# Mutating a nanobody against a PilZ domain protein

A lysine stands out on one strand of this binding site, offering a long, greasy stem tipped with positive charge. It belongs to our target, a PilZ domain-containing protein from Desulfobulbus.

Target sequence: MDKRQYPRIKVRNMHIDVSDGIGACSGTVHDISRSGLCLFDLPARVGRKSASYTVVVSHGDRLFKFRVRPRWQTADRLYKRMGVEIADPPARWRDYVHALEPVARRNG

Starting nanobody: QVQLQESGGGLVQPGGSLRLSCAASGSLSSFFWLGWYRQAPGKQRELVAAIFSNGSTNYADSVKGRFTISRDNAKNTVYLQMNSLKPEDTAVYYCTAIAQDGTPPYWGQGTQVTVSS

Every structure and binding effect here is a computed estimate that only experiments could confirm. Numbering runs sequentially along each chain, without an antibody scheme. Mutations are always in the binder, and each step is compared with the incumbent, the best design so far.

## Step 1: F to Y at position 32, S to V at 56, N to Y at 58, P to A at 105

Q: F32 in CDR1 lies against target T54, V56 and K65. In CDR2, S56 and N58 hydrogen-bond to the backbone of target I22 and C25. P105 in CDR3 touches target L63. Keep or toss these mutations?

A: Toss; predicted binding worsens. No reliable pose emerges, and the blame cannot be assigned.

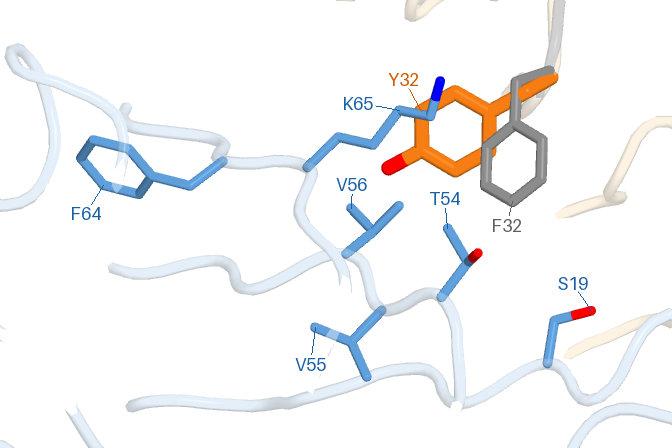
F to Y at 32 on the earlier pose near target T54, V56 and K65, with old side chain gray, new orange and target blue. Dashes in these pictures mark polar contacts in a single prediction; some don't hold up in repeat predictions, and the text doesn't count them.

## Step 2: F to I at position 32

Q: Is this mutation alone, against target T54, V56 and K65, likely to make the binder stickier?

A: No, likely less sticky, and the pose is uncertain. Branched isoleucine may fit this surface less well than a flat ring.

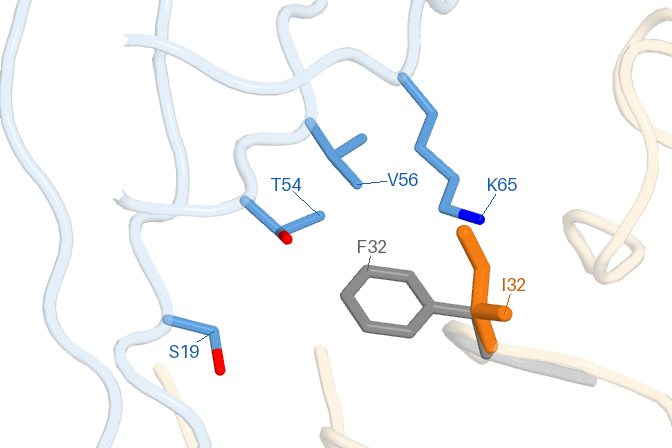
F to I at 32 on the earlier pose, near target T54, V56 and K65.

## Step 3: F to W at position 32, F to Y at 52, N to D at 54, I to F at 98

Q: F32 and CDR3's I98 share target V56 and K65. In CDR2, F52 covers target D17, S19 and A24, while N54 bonds to target G21's backbone. Would ordering this variant give me a better binder?

A: No, a worse one is predicted, with no dependable pose. Crowding by larger rings is one possibility.

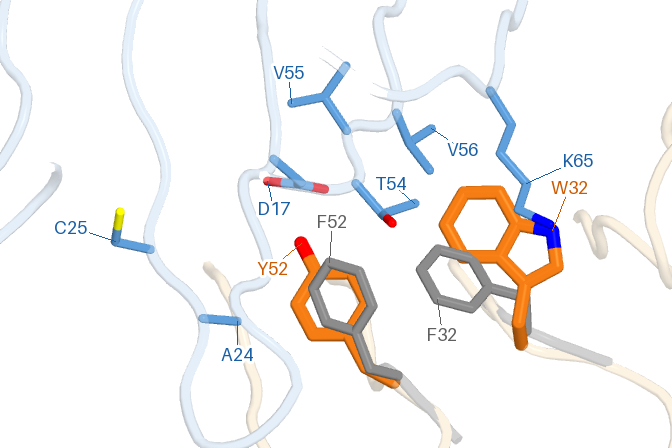
F to Y at 52 and F to W at 32 on the earlier pose, near target D17, A24 and V56.

## Step 4: F to N at position 52

Q: F52 rests on target D17, S19 and A24. Does asparagine help or hurt?

A: It helps predicted binding greatly and becomes the incumbent. N52 hydrogen-bonds to target D17 and S26 while still touching A24, so its amide plausibly suits this polar patch. The binder also shifts: A99's backbone reaches target K65, while T96 and P105 leave target L63.

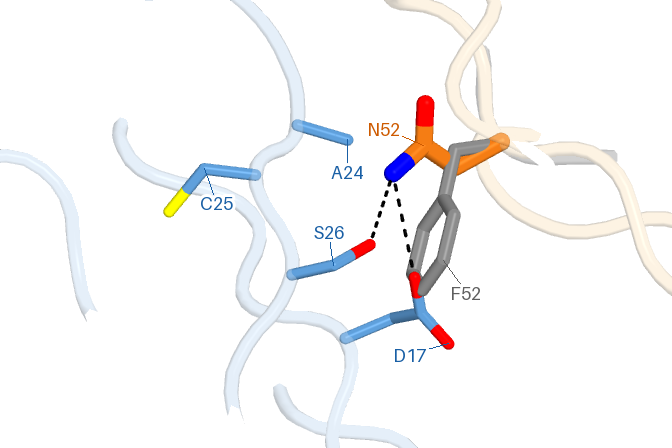
F to N at 52 near target D17, A24 and S26, with the old binder on the new pose.

## Step 5: N to S at position 58, D to N at 101

Q: N58 now touches target H15, and D101 in CDR3 has a backbone hydrogen bond with target K65. Keep or toss?

A: Toss; predicted binding worsens sharply. Without a trustworthy pose, the cause stays unclear.

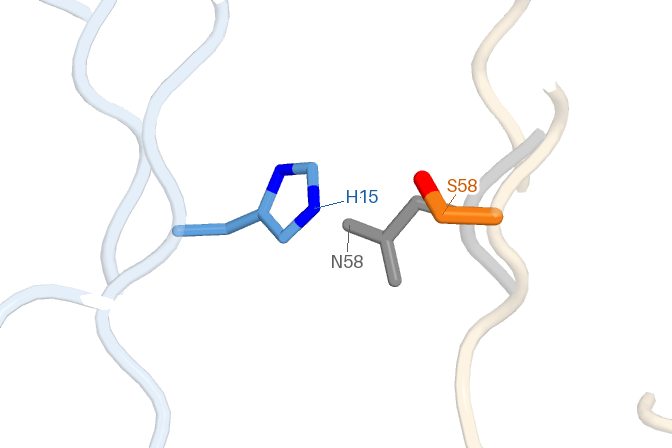
N to S at 58 on the earlier pose, near target H15.

## Step 6: L to T at position 34, Q to E at 100

Q: L34 in CDR1 has no steady target contact. Q100 in CDR3 hydrogen-bonds to target S19 and, through backbone, T54. Is this pair likely to be stickier?

A: Yes, likely stickier, and both mutations carry forward. E100 still touches S19 and holds T54, but trades the S19 bond for one to target G21's backbone, a natural partner for a carboxylate. T34 makes no steady contact either, though it could contribute indirectly.

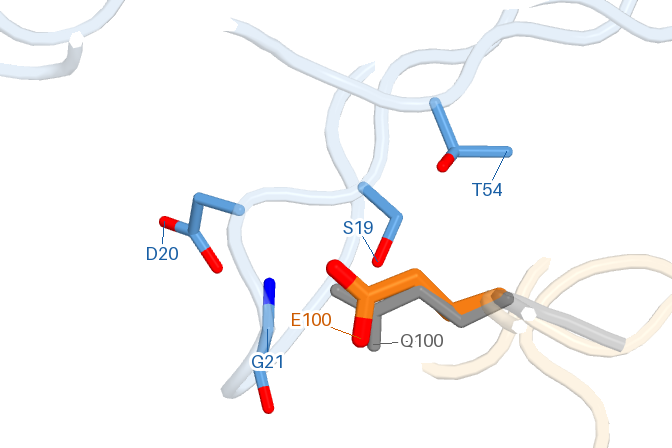
Q to E at 100, near target S19, G21 and T54.

## Step 7: N to K at position 52, N to L at 54

Q: N52 bonds to target D17 and S26, and N54 to target A24's backbone. Would ordering this pair give me a better binder?

A: No, a far worse one is predicted, with no convincing pose. Losing both amides may unseat CDR2.

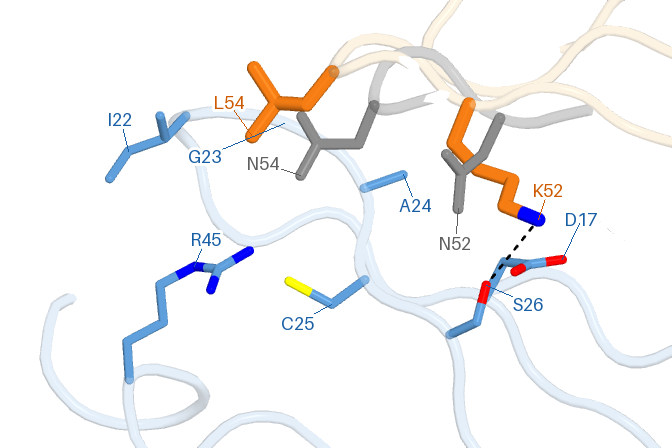
N to K at 52 and N to L at 54, near target D17, A24 and S26.

## Step 8: N to F at position 52

Q: N52 holds target D17 and S26. Does restoring phenylalanine help or hurt?

A: It hurts predicted binding badly. The ring returns to target D17, S19 and A24, and the pose shifts. In this setting, packing apparently cannot repay the lost hydrogen bonds.

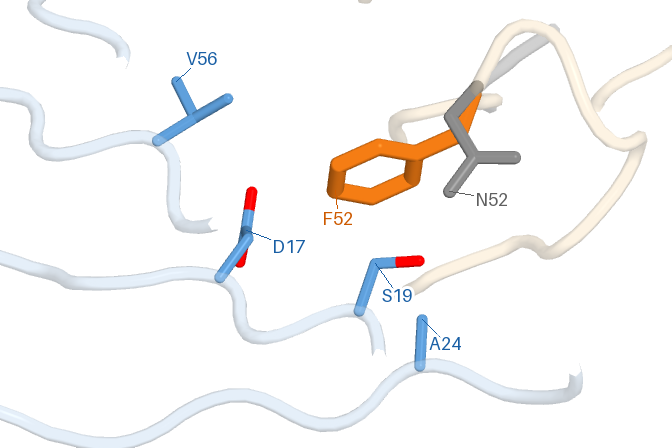
N to F at 52 near target D17, S19 and A24, with the old binder on the new pose.

## Step 9: W to F at position 33

Q: W33 in CDR1 hydrogen-bonds to target D17 and sits against D17, V56 and L63. Keep or toss?

A: Either; predicted binding is about the same, so the incumbent stays. F33 preserves the packing without the hydrogen bond, suggesting the ring matters more.

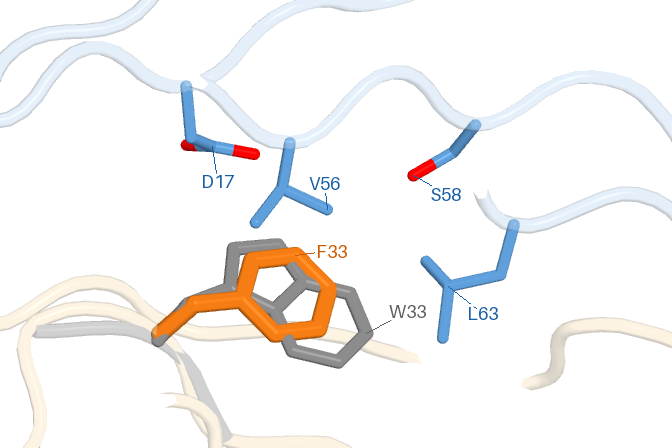
W to F at 33, near target D17, V56 and L63.

## Step 10: T to D at position 103

Q: T103 in CDR3 has a backbone hydrogen bond with target K65. Is aspartate likely to be stickier?

A: No, likely much less sticky. D103 only grazes K65, and E100 loses its backbone bond with target T54. In this pose, loop geometry seems to outweigh charge attraction.

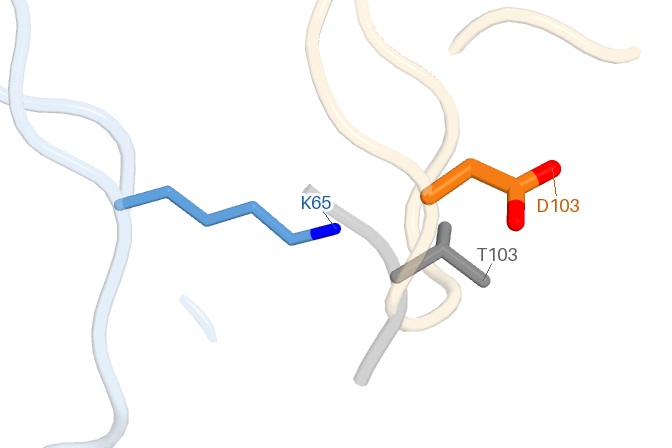
T to D at 103, near target K65.

## Step 11: F to L at position 32, S to F at 56

Q: F32 now spans target V18, S19, A24, T54 and V56, while S56 brushes target S26. Would ordering this pair give me a better binder?

A: No, a far worse one is predicted, and its placement is uncertain. Losing F32's ring is a suspect, but the bulk at 56 is too.

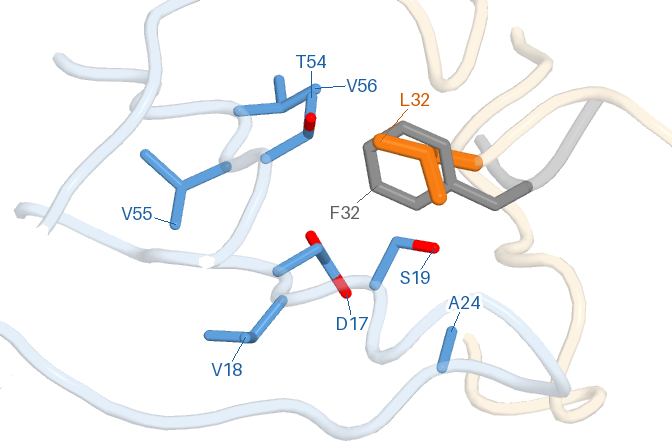
F to L at 32 on the earlier pose, near target S19, T54 and V56.

## Step 12: S to K at position 56, A to F at 99, E to Y at 100, G to Q at 102

Q: S56 skims target S26, and E100 engages target S19, G21 and T54. A99 has a backbone bond with target K65, which G102 grazes. Do these mutations help or hurt?

A: They hurt predicted binding badly. K56 reaches target H15, Y100 target G23 and Q102 target R67, while F99 keeps its bond. But the G21 bond disappears, and a shifted pose pulls I98 off target V56. The added bulk may displace better contacts.

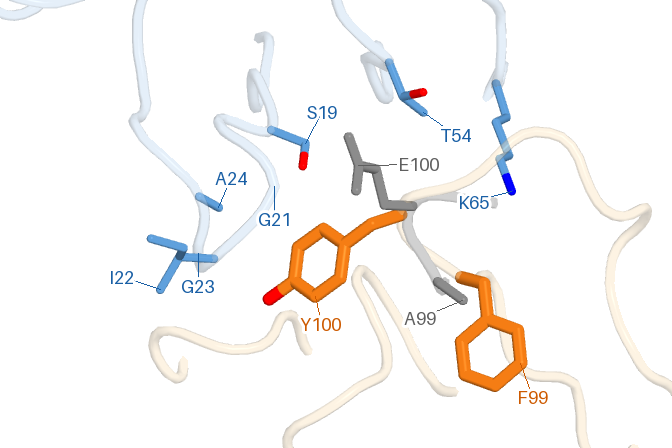
E to Y at 100 and A to F at 99, near target S19, G23 and K65.

## Step 13: N to D at position 58, A to I at 99, E to Q at 100, D to Y at 101

Q: N58 touches target H15, E100 bonds to target G21, and A99 and D101 hold target K65 through backbone. Keep or toss?

A: Toss; predicted binding worsens sharply. No credible pose remains to show which mutation is responsible.

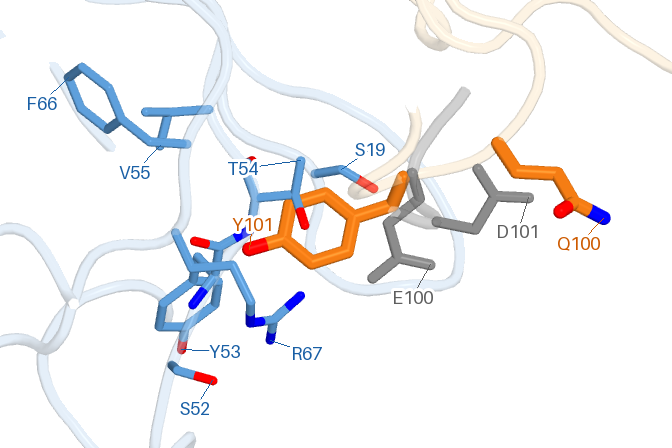
D to Y at 101 and E to Q at 100 on the earlier pose, near target S19, T54 and R67.

## Step 14: S to D at position 53

Q: S53 in CDR2 lightly touches target G23 and A24. Is aspartate likely to be stickier?

A: No, likely much less sticky. D53 gains a hydrogen bond to A24's backbone, while the binder's N54 stops packing there. That trade hardly explains the drop, though burying a charge might.

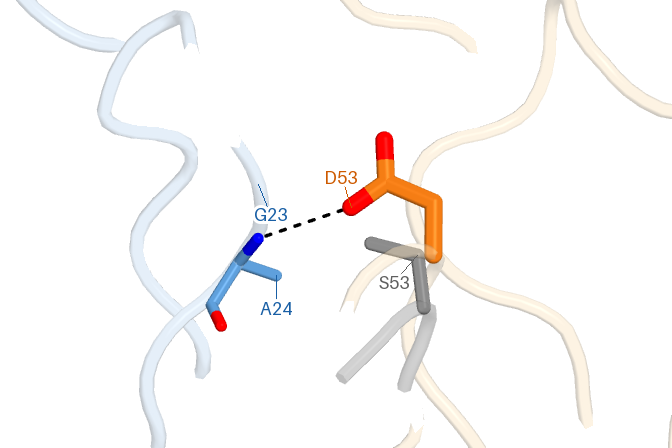
S to D at 53, near target G23 and A24.

## Step 15: N to Y at position 58, E to L at 100

Q: N58 meets target H15, and E100 bonds to target G21 and T54. Would ordering this pair give me a better binder?

A: No, a worse one is predicted. Y58 finds no lasting contact, L100 touches target S19, G21 and T54 without hydrogen bonds, and W107 leaves target L63. Any of these losses could matter.

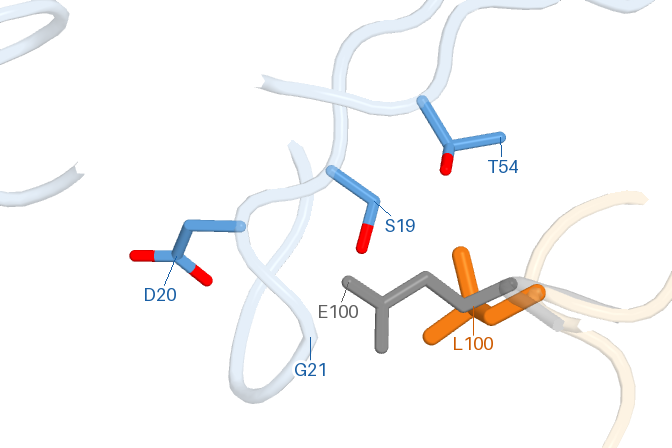
E to L at 100, near target S19, G21 and T54.

## Step 16: N to Y at position 52, S to T at 56

Q: N52 bonds to target D17 and S26, and S56 brushes the latter. Does this pair help or hurt?

A: It hurts predicted binding badly, leaving no reliable pose. Tyrosine may not fit where the amide sits, but its effect is not isolated.

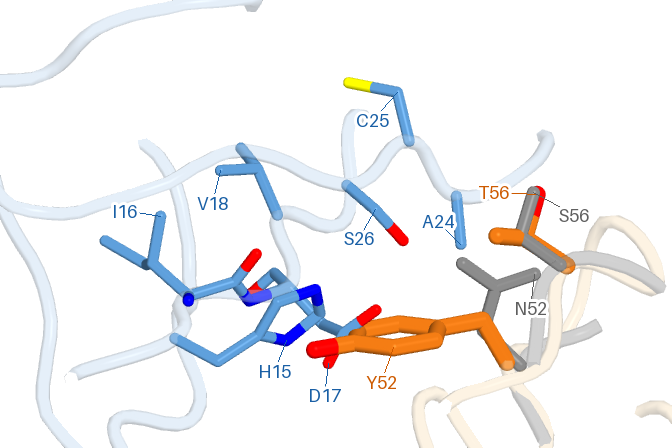
N to Y at 52 and S to T at 56 on the earlier pose, near target D17, A24 and S26.

## Step 17: W to F at position 33, N to F at 52, A to E at 99, T to D at 103

Q: W33 and N52 both bond to target D17, while A99 and T103 hold target K65 through backbone. Keep or toss?

A: Keep; predicted binding improves, and all four carry forward. In a shifted pose, D103 forms a salt bridge with target R92, and F52 covers target D17, V18, S19 and A24. F33 retains target V56, and E99 grazes K65.

Individually, the mutations at 52 and 103 were predicted to hurt and the one at 33 was neutral. The combination probably allows an arrangement none reaches alone.

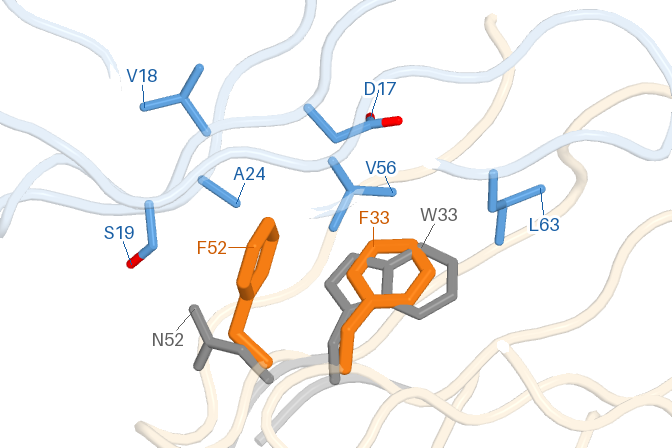
N to F at 52 and W to F at 33 near target D17, S19 and V56, with the old binder on the new pose.

## Step 18: N to D at position 54, P to A at 104

Q: N54 now bonds to target S19, and P104 in CDR3 just reaches target R92. Is this pair likely to be stickier?

A: Yes, likely stickier, making a new incumbent. D54 keeps the S19 bond, and A104 settles against R92. D103 exchanges its salt bridge for backbone hydrogen bonds with target K65 and R92. Removing proline may relax the loop, though D54 could share the credit.

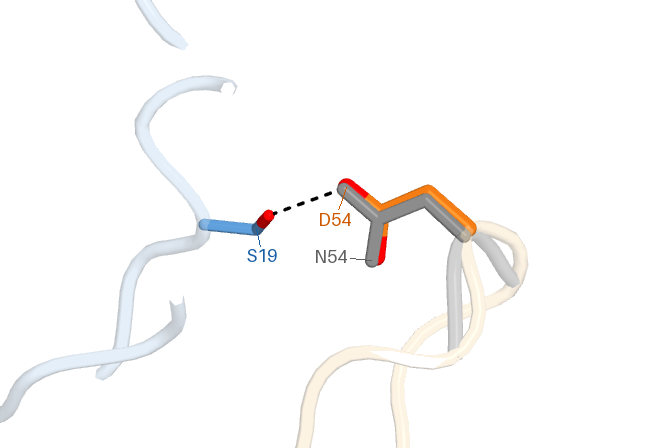
N to D at 54, near target S19.

## Step 19: D to Y at position 54, A to P at 104

Q: D54 bonds to target S19, and A104 leans on target R92. Would ordering this pair give me a better binder?

A: No, a far worse one is predicted. Y54 keeps the bond and spreads over target G21, I22 and G23, but F52 loses target D17 and V18, and P104 scarcely reaches R92. Tyrosine may displace its neighbor, or proline may constrain CDR3.

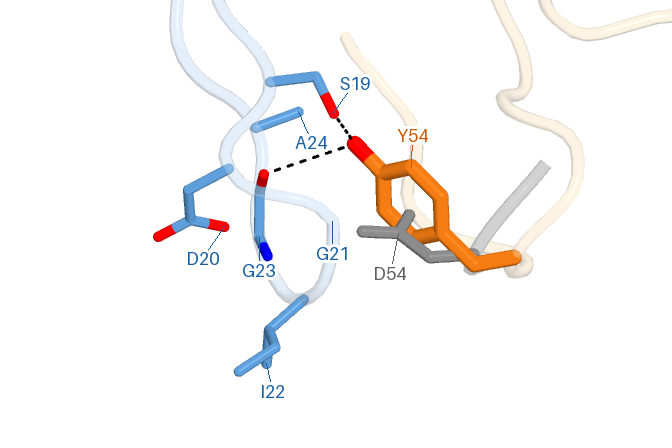
D to Y at 54, near target S19, G21 and G23.

## What this target wants

The best design comes from step 18, with a confident modelled interface and far better predicted binding than the start.

Final sequence: QVQLQESGGGLVQPGGSLRLSCAASGSLSSFFFTGWYRQAPGKQRELVAAIFSDGSTNYADSVKGRFTISRDNAKNTVYLQMNSLKPEDTAVYYCTAIEEDGDAPYWGQGTQVTVSS

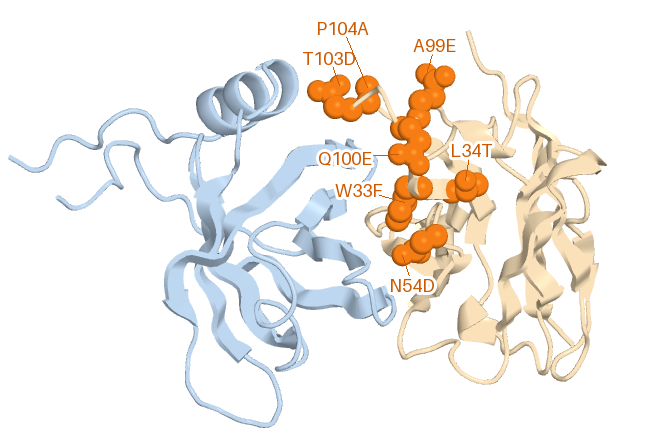
The final complex, with target pale blue, binder pale orange and mutated side chains as orange spheres.

The predictions favor hydrophobic cover for target V56, L63 and the K65 stem, shared among binder F32, F33, I98 and P105, with framework Y37 and W107 also on L63. Every variant replacing F32 loses a dependable pose, while 33 accepts either ring tried.

Around target D17, S19 and A24, they favor small polar side chains: binder D54, S56 and N58. Position 52 depends on context, preferring asparagine in one pose and carrying phenylalanine in the final one.

In CDR3, they favor backbone hydrogen bonds to target K65, made by an acidic loop with E99, E100, G102 and D103, and a small A104 against target R92.

They argue against aspartate at 53, against variants with bulky residues at 54, 56 or 58, and against installing D103 alone. Extra contacts are no guarantee of better predicted binding when neighbors lose theirs.